# Tuning an antibody against a BrnT family toxin

The target was a bacterial BrnT family toxin: MRYDFEWDPVKAKQNLRKHTISFQRAATIFRDPYMVSIFDEEHDETEERWVTIGIDEHHILLVVSHTFRQYSETTCTIRIISARKATTRERKQYEEGNS

The starting antibody Fv, numbered sequentially along each chain: VH: EVQLVQSGAEVKKPGSSVKVSCKASGGTLNKYPLSWVRQAPGQGLEWMGVILPINGNTNYAQKFQGRVTITADESTSTAYMELSSLRSEDTAVYYCARHKGNSRALAYWGQGTLVTVSS VL: NFMLTQPHSVSESPGKTVTISCTRSSGDIGSSSVQWYQQRPGSAPTTVIYEDNKRFSGVPDRFSGSIDSSSNSASLTISGLKTEDEADYYCQSYDYSTLSMVFGGGTKLTVL

Predicted starting complex, target first:
């Protein structure tokens, strides 16, 4: 699966100020073989919205809110909306996995 | 319930590469991680790396970084481990193992593939 | 990163109870789940315990796992030992700082 990333530059700047996490850094969680993506049904009226939990390039667990759109069997676009560090509860969920 | 069937034993010369396959019998590779673990004769288990087959995301043990490549072909329900620049110390049984869900536990093990590296 | 240390071997008589220890060298044993695997001679490993103390499907209830925070260790306890329990046993955990799975060195259980 090839991921093409995009984002609103204004939201990226706001996120960096608020959470000290760039969207470039946030995009790296999509390389995590243990990443978990959860569909957000409340925002699904006009676009698919997801929350993905994964380890970034600095080995820090992030929670990333994003959209998902698939163009082909092997190519999709992810628009990053926000990114923050995971809470202790979310880290526990990530470490235990869904079995 | 899940059965992993690996390719047969191989004999290799030092400096060459080996590619071991691991096929999910009776199904497709699922969305859960799959690891490769090796065991030298008379020795313990050694983790080599993991792949998430649906998207190809990998992570490798530092010891094998640069020499190991783990891939998956979802259309054939087969994962592969390739180890390059083989040495006699790479003589081992190589196992694939699917994780229990997204957890860090290994649930289902392949039968193992003996790779012998000799001059 | 950390290591998991197991005794090289343990032995005990049929019908008795044995405990195999797994000591974590740094960081808390409770910061990641601990798994246990059994490997009979000539066979692939099989999973006995996952998530510290949960038995895998088909594993007899005489196998149990536990965590001891004070000694920074995990234990596999096998009661009512049978000759078929003779095997190598490995503990395993995960190091989130290196993103690596870590195995203990293994313990050979002899049932005499």

All structures and outcomes here were computed, and none was measured in an experiment.

## The heavy-chain and light-chain CDR3 loops

Round 1 made the light-chain swap Y96F, at a tyrosine that lay against target Glu95 and hydrogen-bonded to its backbone. The variant ranked about level with the starting design, which stayed the reference, the best design so far. Phe96 lost the bond but rested against target Tyr94 and Glu95, suggesting that the hydroxyl was dispensable.

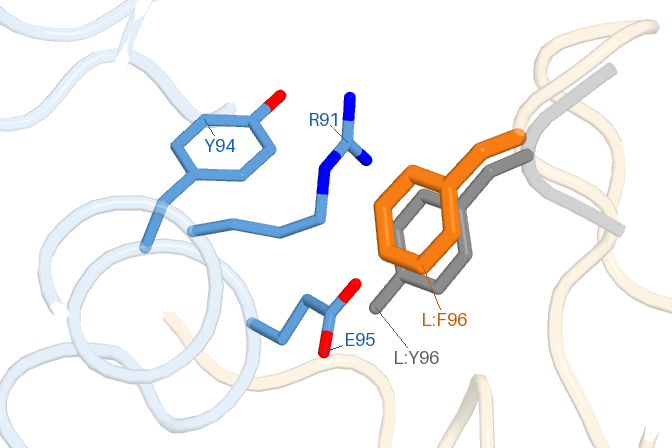
Light-chain Y96F beside target Arg91, Tyr94 and Glu95, with the old side chain gray, the new one orange and the target's residues blue. Dashes in these pictures mark polar contacts in a single prediction; some don't hold up in repeat predictions, and the text doesn't count them.

Round 2 combined heavy-chain S103H/light-chain S97K. Ser103 had grazed target Tyr34, Glu96 and Gly97, while the backbone of Ser97 hydrogen-bonded to target His59. The pair scored far below the reference. No reliable bound structure emerged, so crowding by either larger side chain was only a possibility.

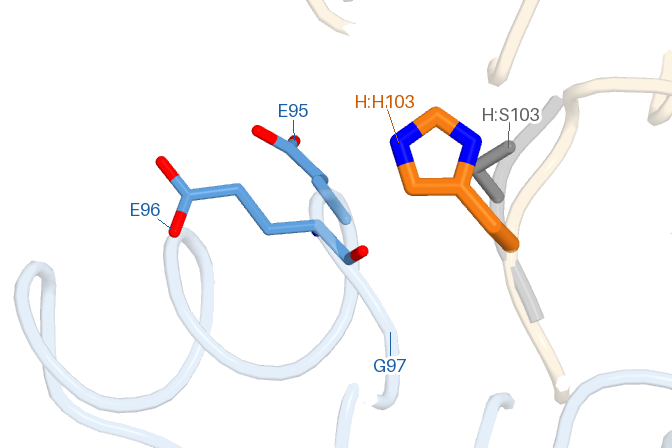
Heavy-chain S103H near target Glu95, Glu96 and Gly97.

In round 3, heavy-chain R104M/light-chain Y96R replaced an arginine that leaned on target Tyr34 and the tyrosine beside target Glu95. Predicted binding was far worse, and the antibody could not be placed with confidence. Removing two contacting side chains at once may have cost too much.

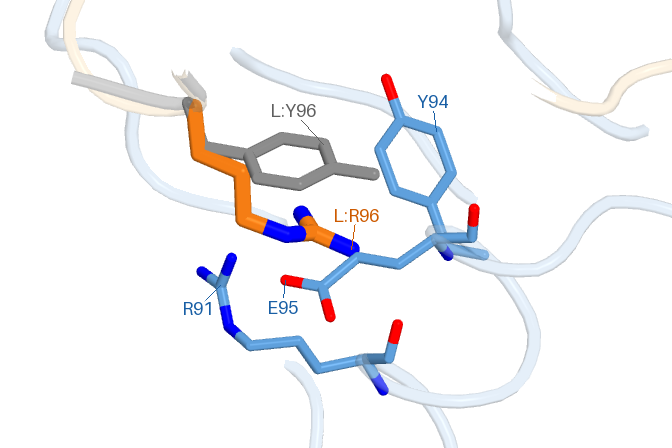
Light-chain Y96R, overlaid on the reference pose, with target Arg91, Tyr94 and Glu95.

Round 4 changed the same neighbors of target Tyr34 and Glu95 with heavy-chain R104W/light-chain Y96N. This design ranked far lower than the reference, with an uncertain interface. Tryptophan is more rigid than arginine and asparagine offers less surface than tyrosine, so either could have spoiled the fit.

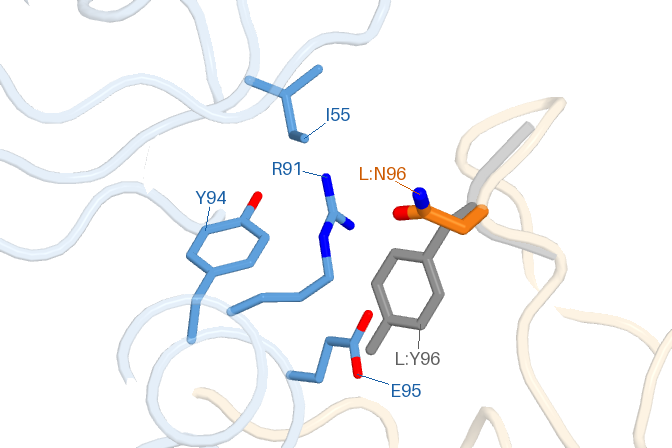
Light-chain Y96N, overlaid on the reference pose, with target Ile55, Arg91, Tyr94 and Glu95.

Round 5, heavy-chain R104T/light-chain S97T, altered the arginine against target Tyr34 and the serine bonded to target His59. The result was expected to be a far weaker binder, and its contacts could not be assigned. Every pair that removed heavy-chain Arg104 had now fared badly, hinting that its long, charged side chain mattered, although it was never swapped alone.

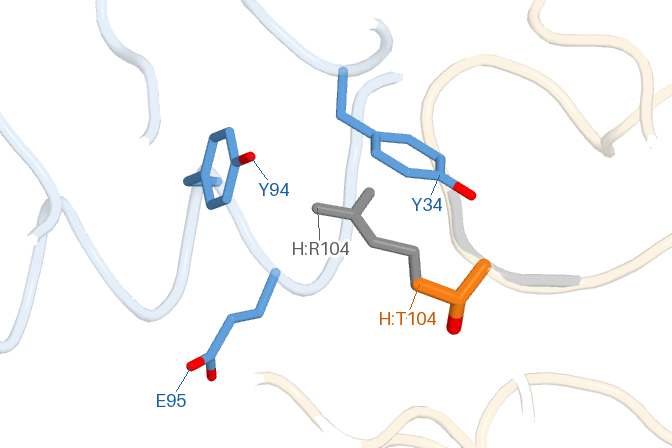
Heavy-chain R104T, overlaid on the reference pose, with target Tyr34, Tyr94 and Glu95.

Round 6 tried heavy-chain G101R, at a glycine in faint contact with target Ser99. It scored far below the reference and gave no trustworthy complex. Glycine takes little room and permits unusual backbone angles, and the loop may have needed either property.

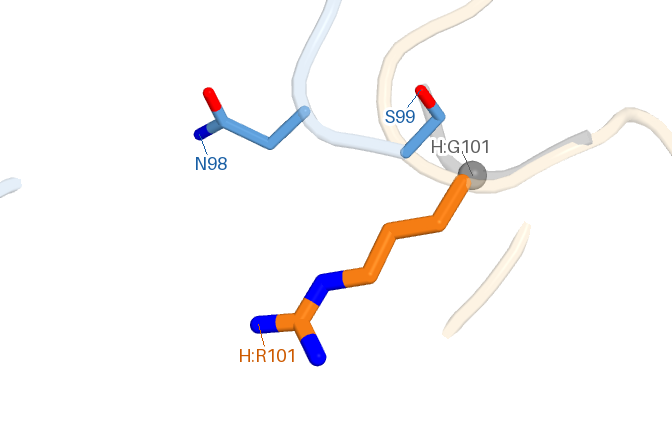
Heavy-chain G101R, overlaid on the reference pose, with target Asn98 and Ser99.

## The CDR3 loops and their neighbors

Round 7 introduced two tryptophans through heavy-chain H99W/light-chain G30W. His99 had sat against target Tyr34, whereas Gly30 had no consistent target partner. The variant was predicted to bind far worse, and its position on the toxin was unresolved. A larger ring may have crowded target Tyr34, or losing the glycine may have strained the light-chain loop.

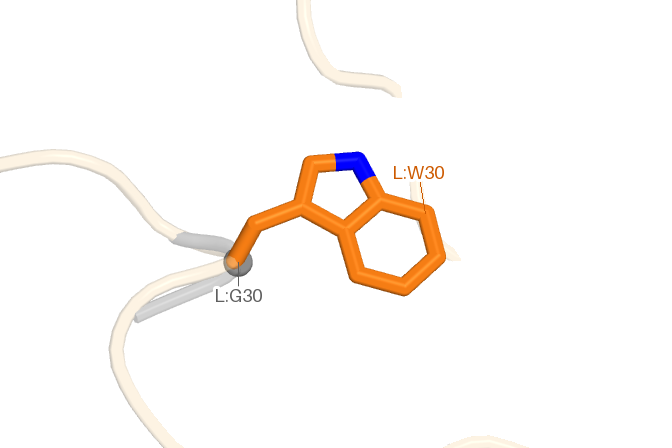
Light-chain G30W, overlaid on the reference pose, with no target residue near enough to draw.

Round 8 brought heavy-chain N55Y/S103H. Asn55 had brushed target Met1, Tyr3 and Met35, much as Ser103 brushed target Tyr34, Glu96 and Gly97. The design ranked far lower, without a dependable structure to explain why. A second poor result involving S103H cast suspicion on that swap, though it had a companion both times.

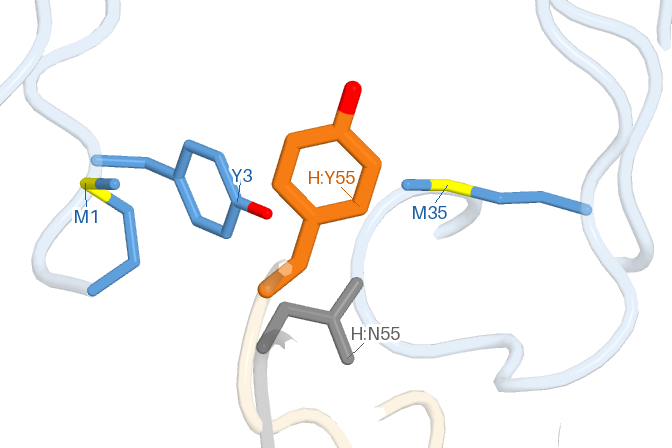
Heavy-chain N55Y near target Met1, Tyr3 and Met35.

In round 9, heavy-chain K100H/light-chain S97R replaced a lysine touching target Ser99 and the serine bonded to target His59. Predicted binding was essentially unchanged, and the reference stayed. His100 made no lasting target contact, and heavy-chain Asn59 let go of target Pro33. Arg97 kept the bond to target His59, probably because a backbone bond needs no particular side chain. This tolerance argued against positive charge at light-chain position 97 being the problem in round 2.

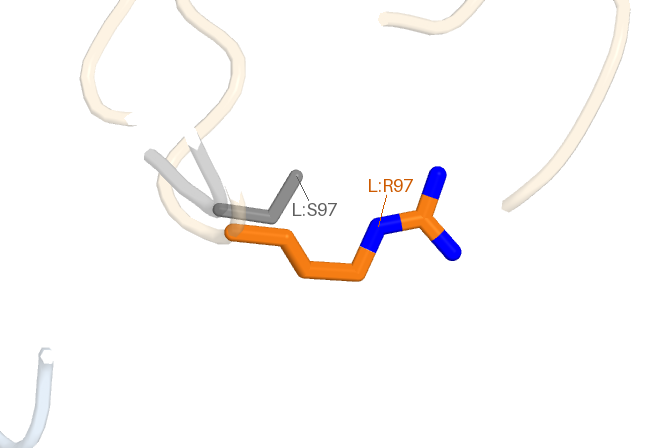
Light-chain S97R, with no target residue near enough to draw.

Round 10, light-chain S31L/Y96P, changed two neighbors of target Glu95: Ser31 skimmed it, and Tyr96 lay against it and bonded to its backbone. The variant scored below the reference, with no clear binding geometry. Proline removes the aromatic ring and restricts the backbone, a plausible cost, but the leucine could also have contributed.

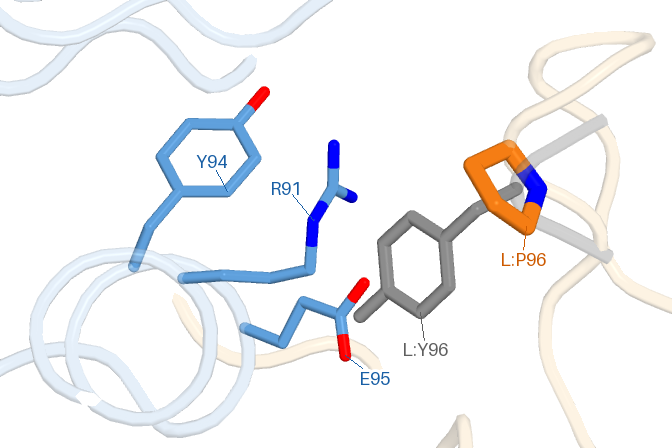
Light-chain Y96P near target Arg91, Tyr94 and Glu95.

Round 11 made heavy-chain L52P, where leucine had rested on target Pro33. A far weaker binder was predicted, and the complex could not be modelled reliably. Proline probably lacked the reach to keep that nonpolar contact, or distorted heavy-chain CDR2.

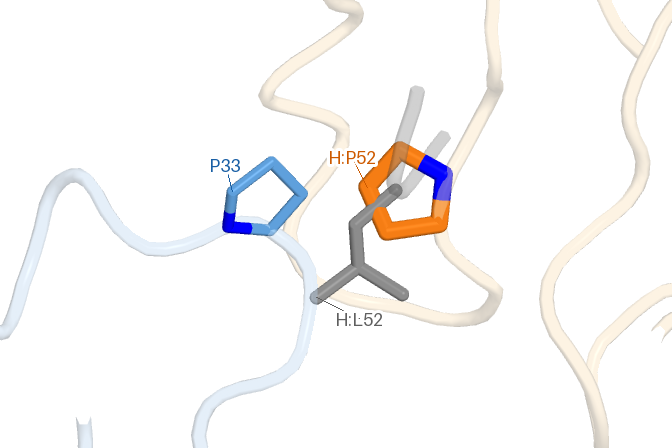
Heavy-chain L52P beside target Pro33.

## The target's C-terminal helix and tail

Round 12 paired heavy-chain N102S/light-chain S33L. Asn102 had made glancing contact with target Tyr34, Met35, Val36 and Gly97, while Ser33 had no regular contact. The design ranked far higher and became the reference, carrying both swaps forward.

Ser102 hydrogen-bonded to the backbone of target Asn98 through both its own backbone and its side chain, and Leu33 settled against target Glu95. Heavy-chain Arg104 gained bonds to the backbones of target Tyr94 and Glu95 and pressed against the latter, while heavy-chain Asn59 lost touch with target Pro33. The smaller serine may have let the target's tail approach, while leucine covered the nonpolar stem of the glutamate. Because the swaps came together, neither could be given sole credit.

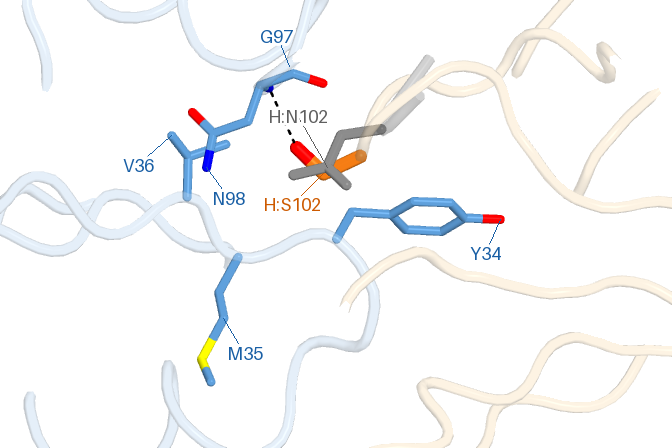
Heavy-chain N102S among target Tyr34, Met35, Val36, Gly97 and Asn98.

Round 13 tested heavy-chain S102R/light-chain L99V, replacing the serine bonded to target Asn98 and a leucine nestled against target Ile55 and His59. It scored far below the new reference. Arg102 bonded to the backbone of target Met35 instead of Asn98, and Val99 reached only target His59. Heavy-chain Arg104 also lost its bonds to the target backbone.

Some contacts were gained: heavy-chain Arg104 bonded to the side chain of target Tyr94, the backbone of light-chain Leu33 bonded to target Glu95, and light-chain Tyr96 met target Ile55. Apparently these did not make up for the losses.

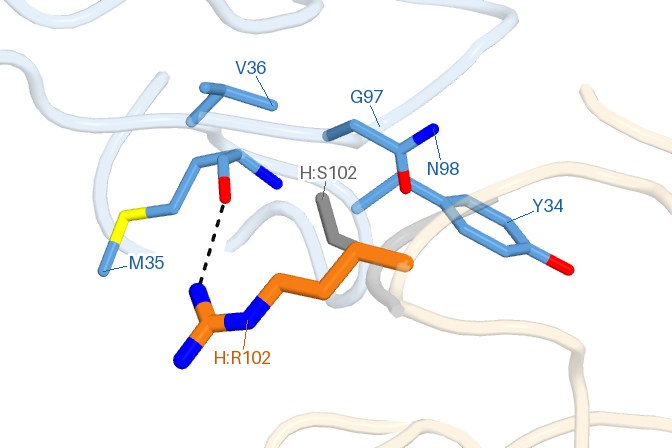
Heavy-chain S102R among target Tyr34, Met35, Val36, Gly97 and Asn98.

Round 14 used heavy-chain S102M/light-chain Y96R. In the reference, Ser102 held target Asn98, and Tyr96 lay along target Tyr94 and Glu95. The variant was predicted to bind far worse, and no convincing arrangement was found. Losing the small hydrogen-bonding residue, the aromatic ring or both could have been responsible.

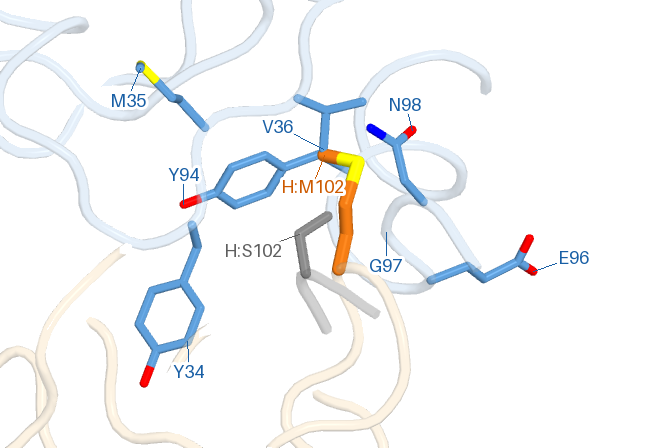
Heavy-chain S102M, overlaid on the reference pose, with target residues including Tyr34, Met35, Gly97 and Asn98.

## Around target Pro33 and Tyr34

Round 15 revisited the leucine on target Pro33 with heavy-chain L52M. The variant ranked higher and took over as the reference. Met52 kept that contact, and heavy-chain Tyr32 gained a hydrogen bond to the backbone of target Ser99. Alongside the earlier proline result, this suggested a preference for a nonpolar side chain with reach and flexibility.

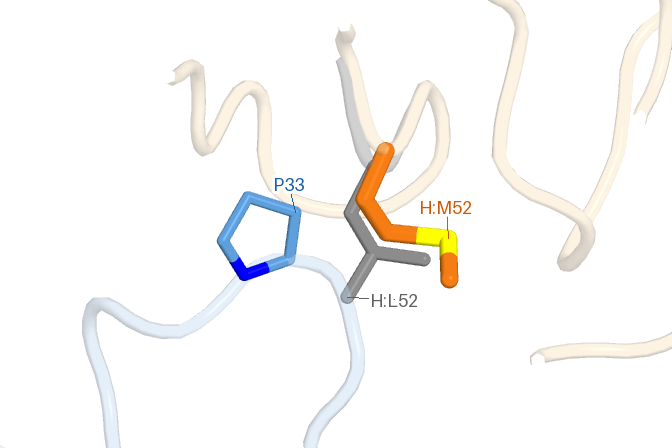
Heavy-chain L52M beside target Pro33.

Round 16 combined heavy-chain K31N/light-chain M101L. Lys31 had no persistent target contact, and Met101 only skimmed target Tyr34. Expected to be a stronger binder, this design became the reference. Asn31 still had no steady partner, Leu101 touched target Tyr34 just as lightly, and heavy-chain Tyr32 lost its hold on target Ser99. The contacts did not explain the gain.

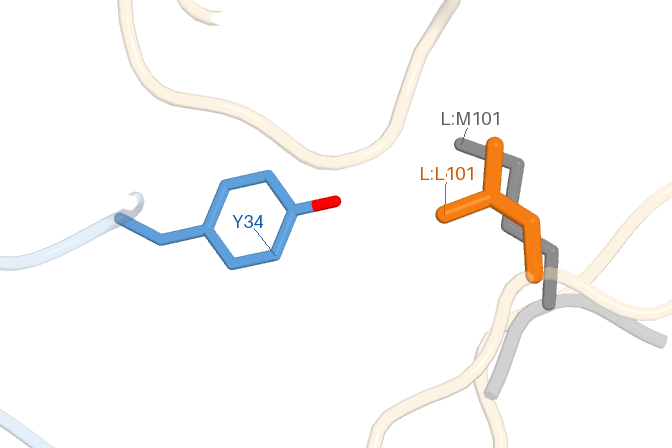
Light-chain M101L beside target Tyr34.

## Facing target Glu95 and Asn98

Round 17 made light-chain S32R/L33I, where Ser32 had brushed target Glu95 and Leu33 had rested against it. The pair ranked far lower than the reference and left the binding mode uncertain. Although arginine might seem suited to a nearby glutamate, its bulk or isoleucine's branching near the backbone may have disturbed the fit.

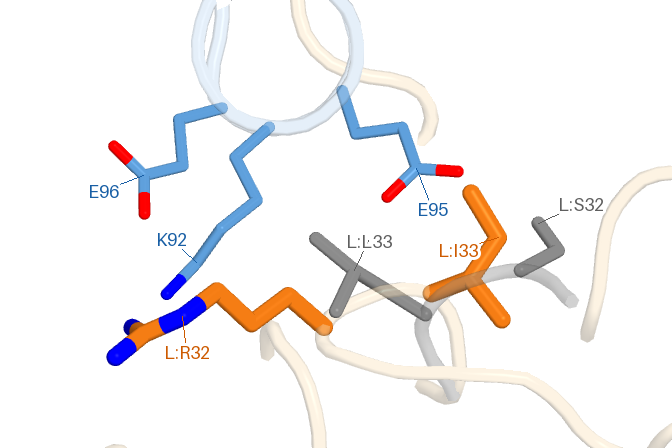
Light-chain S32R/L33I, overlaid on the reference pose, with target Lys92, Glu95 and Glu96.

Round 18 tried heavy-chain S102T, at a serine that by now bonded to both the backbone and the side chain of target Asn98. It scored about even with the reference and was not adopted. Thr102 kept the bonds to that backbone but not to the side chain, and heavy-chain Asn55 lost a bond to target Tyr3. A small hydroxyl-bearing residue holding the tail's backbone seemed sufficient.

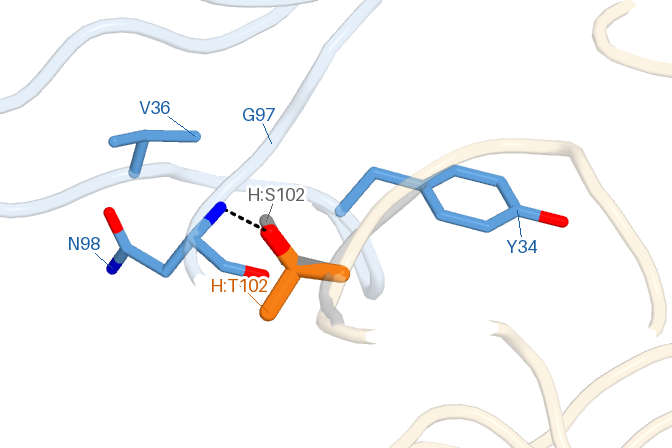
Heavy-chain S102T among target Tyr34, Val36, Gly97 and Asn98.

## The whole interface

The best design came from round 16 and carried heavy-chain K31N/L52M/N102S and light-chain S33L/M101L. It ranked far higher than the start, with a confidently predicted interface.

Its sequence: VH: EVQLVQSGAEVKKPGSSVKVSCKASGGTLNNYPLSWVRQAPGQGLEWMGVIMPINGNTNYAQKFQGRVTITADESTSTAYMELSSLRSEDTAVYYCARHKGSSRALAYWGQGTLVTVSS VL: NFMLTQPHSVSESPGKTVTISCTRSSGDIGSSLVQWYQQRPGSAPTTVIYEDNKRFSGVPDRFSGSIDSSSNSASLTISGLKTEDEADYYCQSYDYSTLSLVFGGGTKLTVL

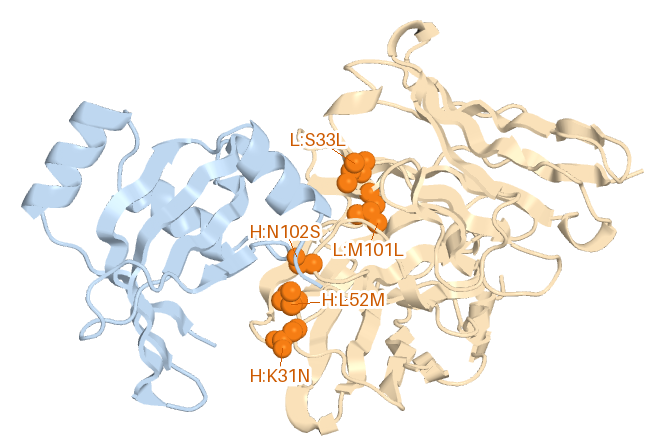
The final complex, with the target pale blue, the antibody pale orange and the side chains that differ from the start as orange spheres.

The predictions favored a binder that surrounded target Pro33 and Tyr34 with close-fitting side chains. Heavy-chain Val50, Met52, Asn57 and Asn59 met the proline, with flexible, nonpolar methionine the best residue tried at position 52. Heavy-chain Pro33, Val50, His99 and Arg104, along with light-chain Tyr94, enclosed the tyrosine. Nearby, heavy-chain Asn55 bonded to target Tyr3, and heavy-chain Asn57 to the backbone of target Phe30.

They also favored hydrogen bonds to the target's C-terminal backbone: serine or threonine at heavy-chain 102 for target Asn98, and arginine at heavy-chain 104 for target Tyr94 and Glu95. Leucine at light-chain 33 and an aromatic ring at light-chain 96 appeared to suit the same helix. Target His59 was met by light-chain Leu99 and the backbone of light-chain 97, where serine and arginine both served. Light-chain Glu51 remained close to the like-charged target Glu96, a possible repulsion that went untested.

The predictions disfavored proline at heavy-chain 52 and arginine in place of heavy-chain Gly101. With less certainty, because those swaps came in pairs, they also argued against replacing heavy-chain Arg104, removing the ring at light-chain 96, or putting bulky residues at heavy-chain 99, 102 and 103.